The surface that this minibinder covers on the abasic site processing protein from Bacillota is made of strands and loops, with exposed hydrophobic side chains set among lysines and arginines. The binder, 93 residues long, meets it with helices and connecting loops.

Target sequence: MCGRYGLTVSFKELKERYELLDDEYSFEEKGEIFPTTENIVLLPNRRLHPVKWGFEPSFAKRPLINARAESVLEKKTFKEPFAQKRCIVPATYFFEWQPIEGQKKKDKKKIAVKDVPIFSMAGICERYTDENGDSYLTYAILTTDANDQMRPIHDRMPVILNPEDEKSYLDLETDPEEVQKMLMTTNKELNIQ

Starting binder sequence: QESPFYRRLKRLLVAYAASEEVEIRESEVSPYVMVSFFDGDGDEEDFDMKAYRASVDVFLDFIRRHGAELGEDPDEVEEFAREARAYLLDLAQ

Computed backbone of the complex, before any changes:
Amino acid sequence: MCGRYGLTVSFKELKERYELLDDEYSFEEKGEIFPTTENIVLLPNRRLHPVKWGFEPSFAKRPLINARAESVLEKKTFKEPFAQKRCIVPATYFFEWQPIEGQKKKDKKKIAVKDVPIFSMAGICERYTDENGDSYLTYAILTTDANDQMRPIHDRMPVILNPEDEKSYLDLETDPEEVQKMLMTTNKELNIQ
Amino acid sequence: QESPFYRRLKRLLVAYAASEEVEIRESEVSPYVMVSFFDGDGDEEDFDMKAYRASVDVFLDFIRRHGAELGEDPDEVEEFAREARAYLLDLAQ
Repeated sequence: MCGRYGLTVSFKELKERYELLDDEYSFEEKGEIFPTTENIVLLPNRRLHPVKWGFEPSFAKRPLINARAESVLEKKTFKEPFAQKRCIVPATYFFEWQPIEGQKKKDKKKIAVKDVPIFSMAGICERYTDENGDSYLTYAILTTDANDQMRPIHDRMPVILNPEDEKSYLDLETDPEEVQKMLMTTNKELNIQ
Repeated sequence: QESPFYRRLKRLLVAYAASEEVEIRESEVSPYVMVSFFDGDGDEEDFDMKAYRASVDVFLDFIRRHGAELGEDPDEVEEFAREARAYLLDLAQ
């Protein structure tokens, strides 16, 4: 489960990574991003935008910060967002906590993709209305089964998109069932500290 | 609307996070962020109450050891730590 990540690159590096022309948004590097905070995501219009982390459907006691890629088309809350409101969540690393045998404390692990300074986590957005009638956008990060490197740490990991799939993932004309096939566990080597 | 207890808790949490090299702004601290800070995973299905409780207890030890340096009354630190523990454990339920 992805519940913490970081984005520690300059705005210029982010623009170059995704080939963006966006001049209008300020950007702050964050070494540790928490759920319920506003963070930069890449939207289908190829623009970066601050969006709040965590779906807030009225039935949920807590924000829904992740969605399982395997069932995203079967879950009422996630089906329409996946079909119509996909986004890319850029990251330089994510965190997971590994249980330590015989101890109550967990070991905090920082996980990056080797030789990939900025990787793309697959995300979905949903719009909600607050008490004043004002709409706001939220995102959730898609997850998949852990690969061999992550399995000792946790049984889930974020969906990390192959660079060649990024444009298709954001292209809302792409069939959602075809997009779901892109949500494979990454084969890239991870740096785990 | 924030109680004096809650404001003190947020301030002390930010100081503790900094001591652990975690940067968090006081304006970003909410009940959910507090739970997430000590839990790490943020998912109720994977929530480990034992690990959460242990992480909270490390923070309370930080308050006991460093509270005076952070402006807390040494005579009231233990009572505050007990109140903070009850609050943080209740948030996770």

All structures and effects on binding described here are computed, with no experimental measurement behind them. Each round mutates the incumbent, the best binder so far, and is judged against it.

## Round 1: p.Val33Glu

With p.Val33Glu, the design ranks lower and is set aside. Binder Val33, in helix 2, rests against target Phe34, whereas the glutamate variant cannot be placed reliably on the target. A charge is probably costly against this aromatic ring.

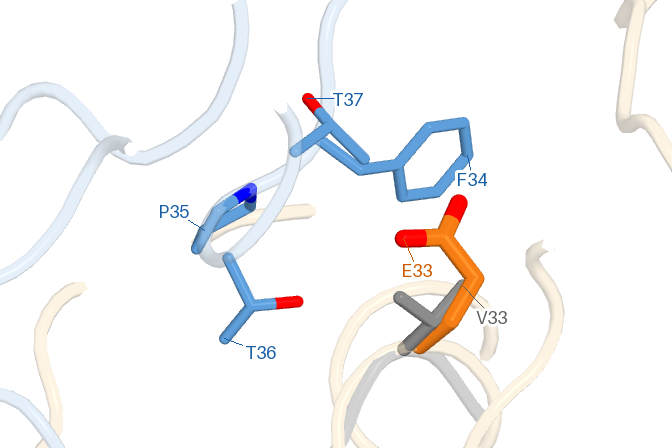
The p.Val33Glu variant overlaid on the earlier pose near target Phe34, Pro35, Thr36 and Thr37, with the old side chain gray, the new one orange and target residues blue. Dashes in these pictures mark polar contacts in a single prediction; the text counts only contacts that most of the models share.

## Round 2: p.Gly42Leu and p.Leu70Arg

Together, p.Gly42Leu and p.Leu70Arg leave predicted affinity about the same, so the incumbent stays. The new loop leucine reaches target Pro35, while binder position 70, in helix 3, has no lasting contact with the target before or after. An added contact need not improve a design.

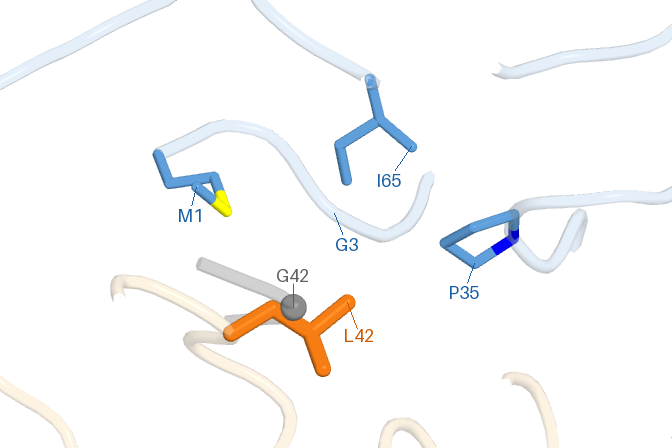
The p.Gly42Leu site with target Met1, Gly3, Pro35 and Ile65.

## Round 3: p.Ile24Ala

The mutation p.Ile24Ala is expected to hurt and is not kept. Ile24, in a binder loop, also leans on target Phe34, and with alanine the binding arrangement becomes uncertain. A methyl group is likely too short to cover the ring.

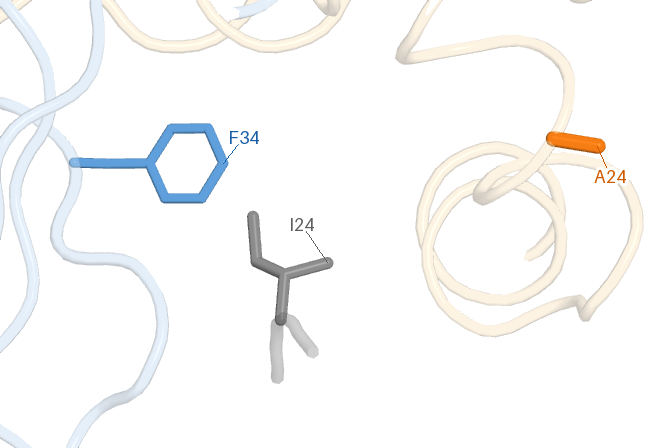
The p.Ile24Ala variant overlaid on the earlier pose beside target Phe34.

## Round 4: p.Val22Arg

Predicted affinity decreases with p.Val22Arg, so valine remains. This binder loop residue lies against target Glu32 and Phe34. Arginine might in principle pair with the glutamate, but no dependable pose emerges, suggesting that compact, nonpolar packing matters more here.

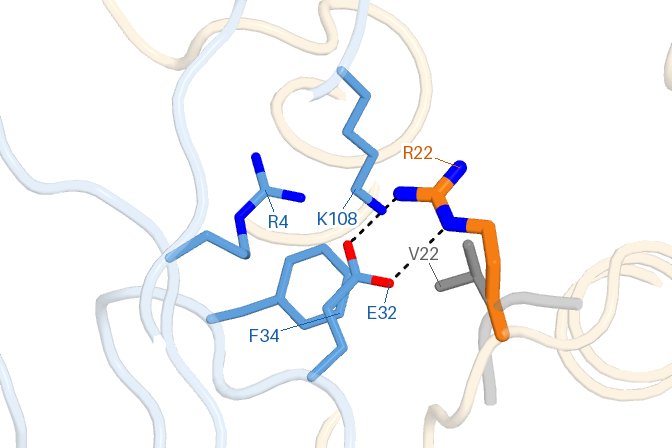
The p.Val22Arg site with target Arg4, Glu32, Phe34 and Lys108.

## Round 5: p.Tyr32Gln

The p.Tyr32Gln variant ranks about level with the incumbent and is not adopted. Tyr32, in binder helix 2, touches target Pro35, Thr36, Arg62 and Pro63; glutamine retains only Thr36, and binder Glu44 loses its salt bridge to target Arg62. New hydrogen bonds to target Gly31 and Arg4 may compensate.

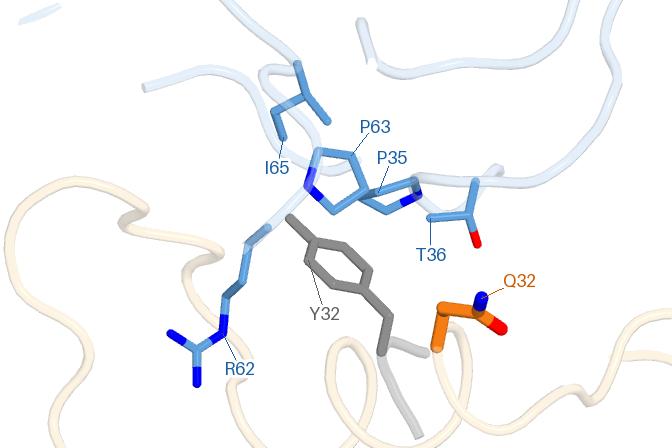
The p.Tyr32Gln site with target Pro35, Thr36, Arg62 and Pro63.

## Round 6: p.Asp41Ser

A binder carrying p.Asp41Ser is predicted to bind more tightly and becomes the incumbent. Its loop aspartate sits near target Glu96, another negative charge, while the replacing serine only grazes target Met1. The gain plausibly comes from relieving repulsion.

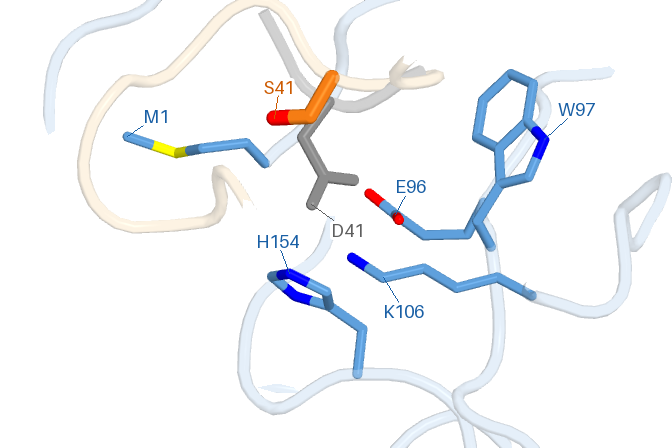
The p.Asp41Ser site with target Met1, Glu96 and Trp97.

## Round 7: p.Tyr32Met and p.Asp43Asn

Predicted affinity increases with p.Tyr32Met and p.Asp43Asn, and both are carried forward. Methionine stays against target Thr36 and Pro63 but gives up tyrosine's contact with Arg62 and its hydrogen bond to the Lys61 backbone. In the binder loop, position 43 trades packing against target Met1 for a hydrogen bond to target Asn66, and binder Asp46 gains one to the Met1 backbone. Neither mutation is tested alone, so the credit cannot be divided.

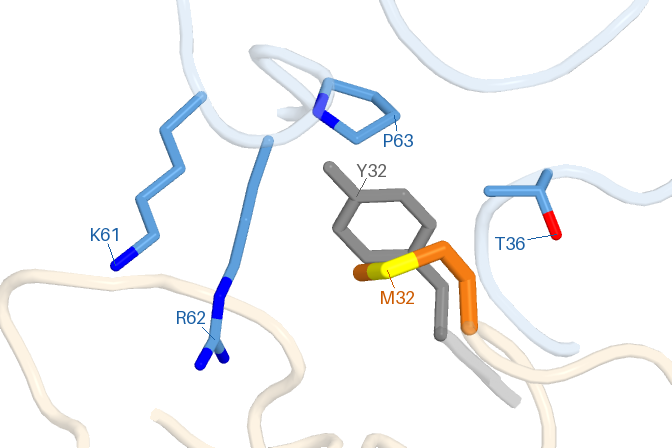
The p.Tyr32Met site with target Thr36, Lys61, Arg62 and Pro63.

## Round 8: p.Asp46Tyr

The ranking is essentially unchanged by p.Asp46Tyr, and aspartate stays. Binder loop residue Asp46 hydrogen-bonds to target His154 and the Met1 backbone. Tyrosine instead rests against both and hydrogen-bonds to target Arg68 and Asp155, apparently an even exchange.

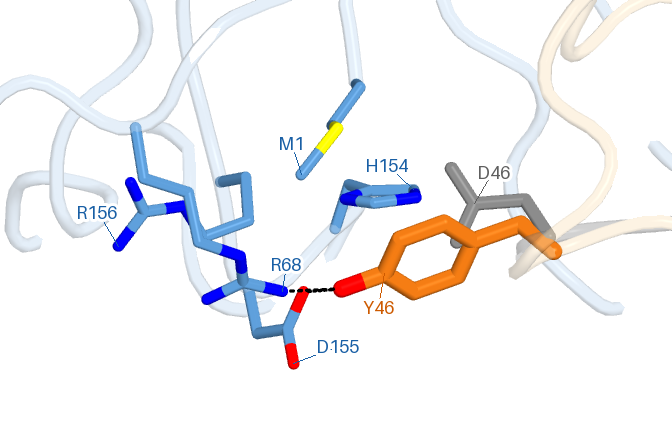
The p.Asp46Tyr site with target Met1, Arg68, His154 and Asp155.

## Round 9: p.Val35Leu

The mutation p.Val35Leu is expected to help and joins the incumbent. Valine, in binder helix 2, scarcely reaches target Arg62, whereas leucine settles against it. Arginine offers a hydrocarbon stalk as well as a charge, and the longer leucine probably covers it better.

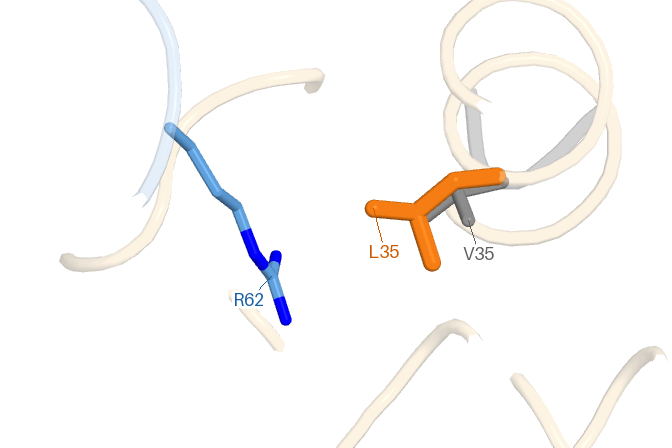
The p.Val35Leu site beside target Arg62.

## Round 10: p.Phe47Trp

With p.Phe47Trp, the design is predicted to bind more weakly and is dropped. The loop phenylalanine brushes target Arg62; tryptophan makes no persistent contact. Although helix 2 gains contacts, hydrogen bonds from binder Asp46 to target Met1 and from binder Ala92 to target Arg62 disappear. The larger ring may shift neighbouring parts of the binder.

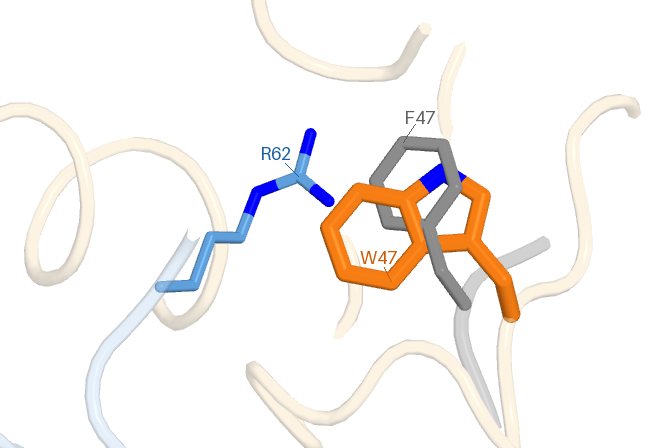
The p.Phe47Trp site beside target Arg62.

## Round 11: p.Val33Met and p.Ala54Asp

The pair p.Val33Met and p.Ala54Asp ranks far lower, and neither is kept. Methionine still meets target Phe34, and aspartate, in helix 3, touches target Lys104 more fully than alanine does. Elsewhere, binder Asp48 loses its packing against target Lys106, while binder Ser30 gains a hydrogen bond to target Thr36. These contacts do not clearly explain so large a fall, and neither mutation can be singled out.

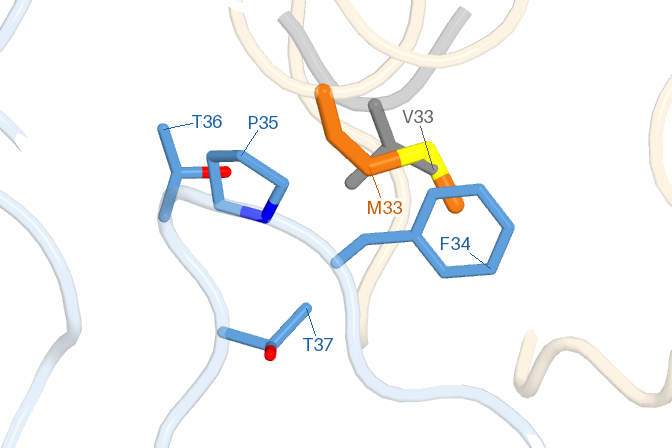
The p.Val33Met site with target Phe34, Pro35, Thr36 and Thr37.

## Round 12: p.Asp48Tyr

Predicted affinity decreases sharply with p.Asp48Tyr, leaving the incumbent in place. The loop aspartate lies against target Lys106, but tyrosine finds no stable partner, and binder Asp46 loses its hydrogen bond to target Met1. A small acidic residue likely suits the lysine and helps position the loop.

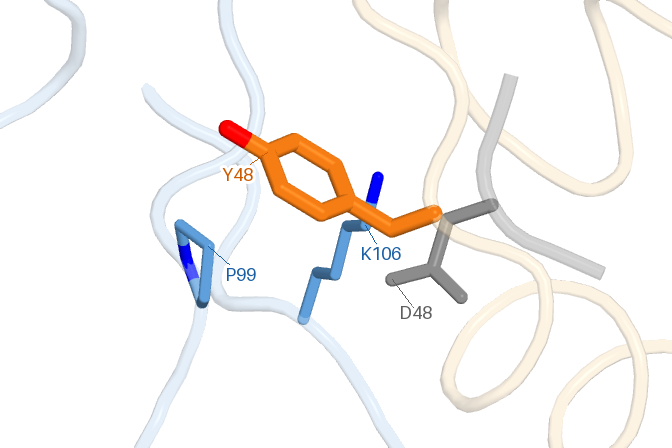
The p.Asp48Tyr site with target Pro99 and Lys106.

## Round 13: p.Glu45Asp

The p.Glu45Asp variant ranks lower and is discarded. Glu45, in the same binder loop, forms a salt bridge with target Arg68; aspartate touches target Met1 instead. The charge is the same, so the likely cause is the reach lost with one methylene group.

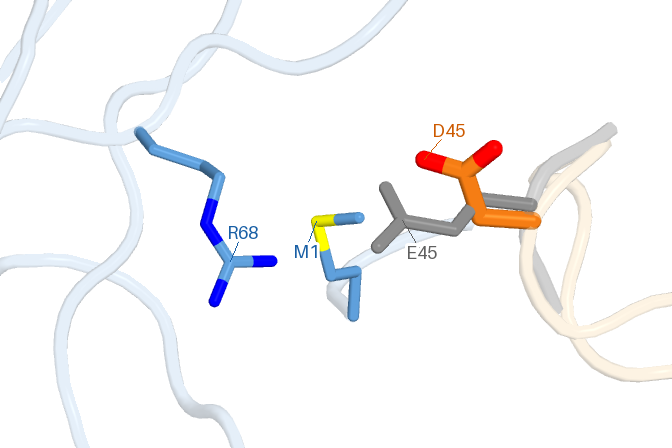
The p.Glu45Asp site with target Met1 and Arg68.

## Round 14: p.Ser36Thr and p.Asp46Asn

Combining p.Ser36Thr with p.Asp46Asn is expected to hurt, so neither goes forward. In helix 2, threonine preserves serine's backbone hydrogen bond to target Arg4 and its contact with target Pro35. Asparagine loses aspartate's hydrogen bonds to target Met1 and His154 and merely skims Asp155. That loss may outweigh contacts gained by binder Ser30 and Met32, though a cost from threonine cannot be excluded.

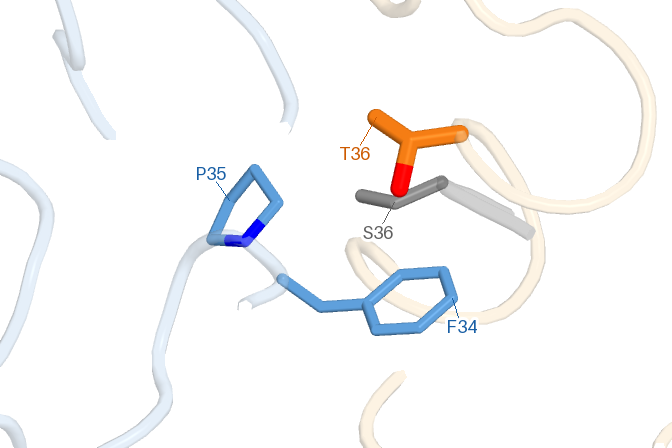
The p.Ser36Thr site with target Phe34 and Pro35.

## Round 15: p.Arg25Pro

With p.Arg25Pro, the design ranks higher and becomes the incumbent. The binder's loop arginine forms a salt bridge with target Glu28 but also sits near the positive target Lys30. Proline has no sustained target contact, and binder Asp46 loses its hydrogen bond to target His154. Less repulsion or a stiffer loop could outweigh these losses.

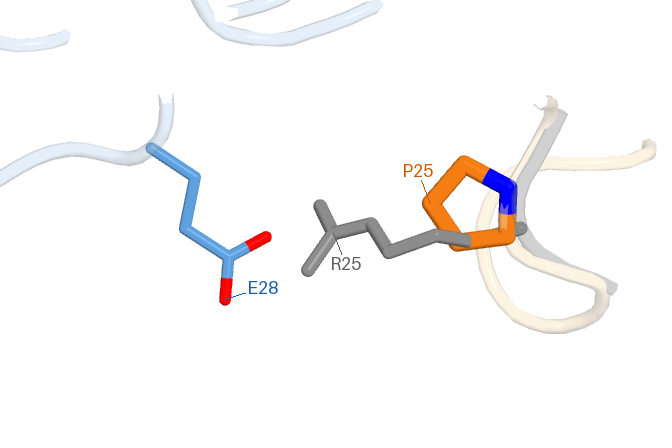
The p.Arg25Pro site beside target Glu28.

## The resulting design

The best design overall carries p.Arg25Pro, p.Tyr32Met, p.Val35Leu, p.Asp41Ser and p.Asp43Asn. It ranks far higher than the start, and its interface is predicted with confidence.

Final binder sequence: QESPFYRRLKRLLVAYAASEEVEIPESEVSPMVMLSFFDGSGNEEDFDMKAYRASVDVFLDFIRRHGAELGEDPDEVEEFAREARAYLLDLAQ

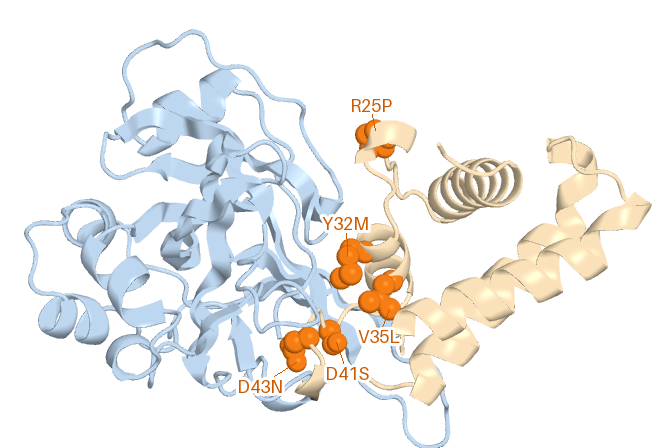
The whole final complex, with the target pale blue, the binder pale orange and side chains that differ from the start as orange spheres.

The predictions favor a nonpolar cluster around target Phe34, supplied by binder Val22, Ile24, Val33 and Phe37. Beside it, binder Leu35 reaches target Arg62, and the backbone of binder Ser36 and Phe37 hydrogen-bonds to target Arg4. Binder position 32 does not appear to need an aromatic ring, and position 46 accepts aspartate or tyrosine.

They also favor well-placed acids: glutamate at binder position 45, long enough to reach target Arg68, and aspartate at 48, facing target Lys106. Uncharged residues are preferred where like charges would meet, with serine at binder position 41 and proline at 25. The changes to avoid in the binder, on these predictions, are charge at 22 or 33, a much smaller side chain at 24, a shorter acid at 45, tryptophan at 47 and tyrosine at 48.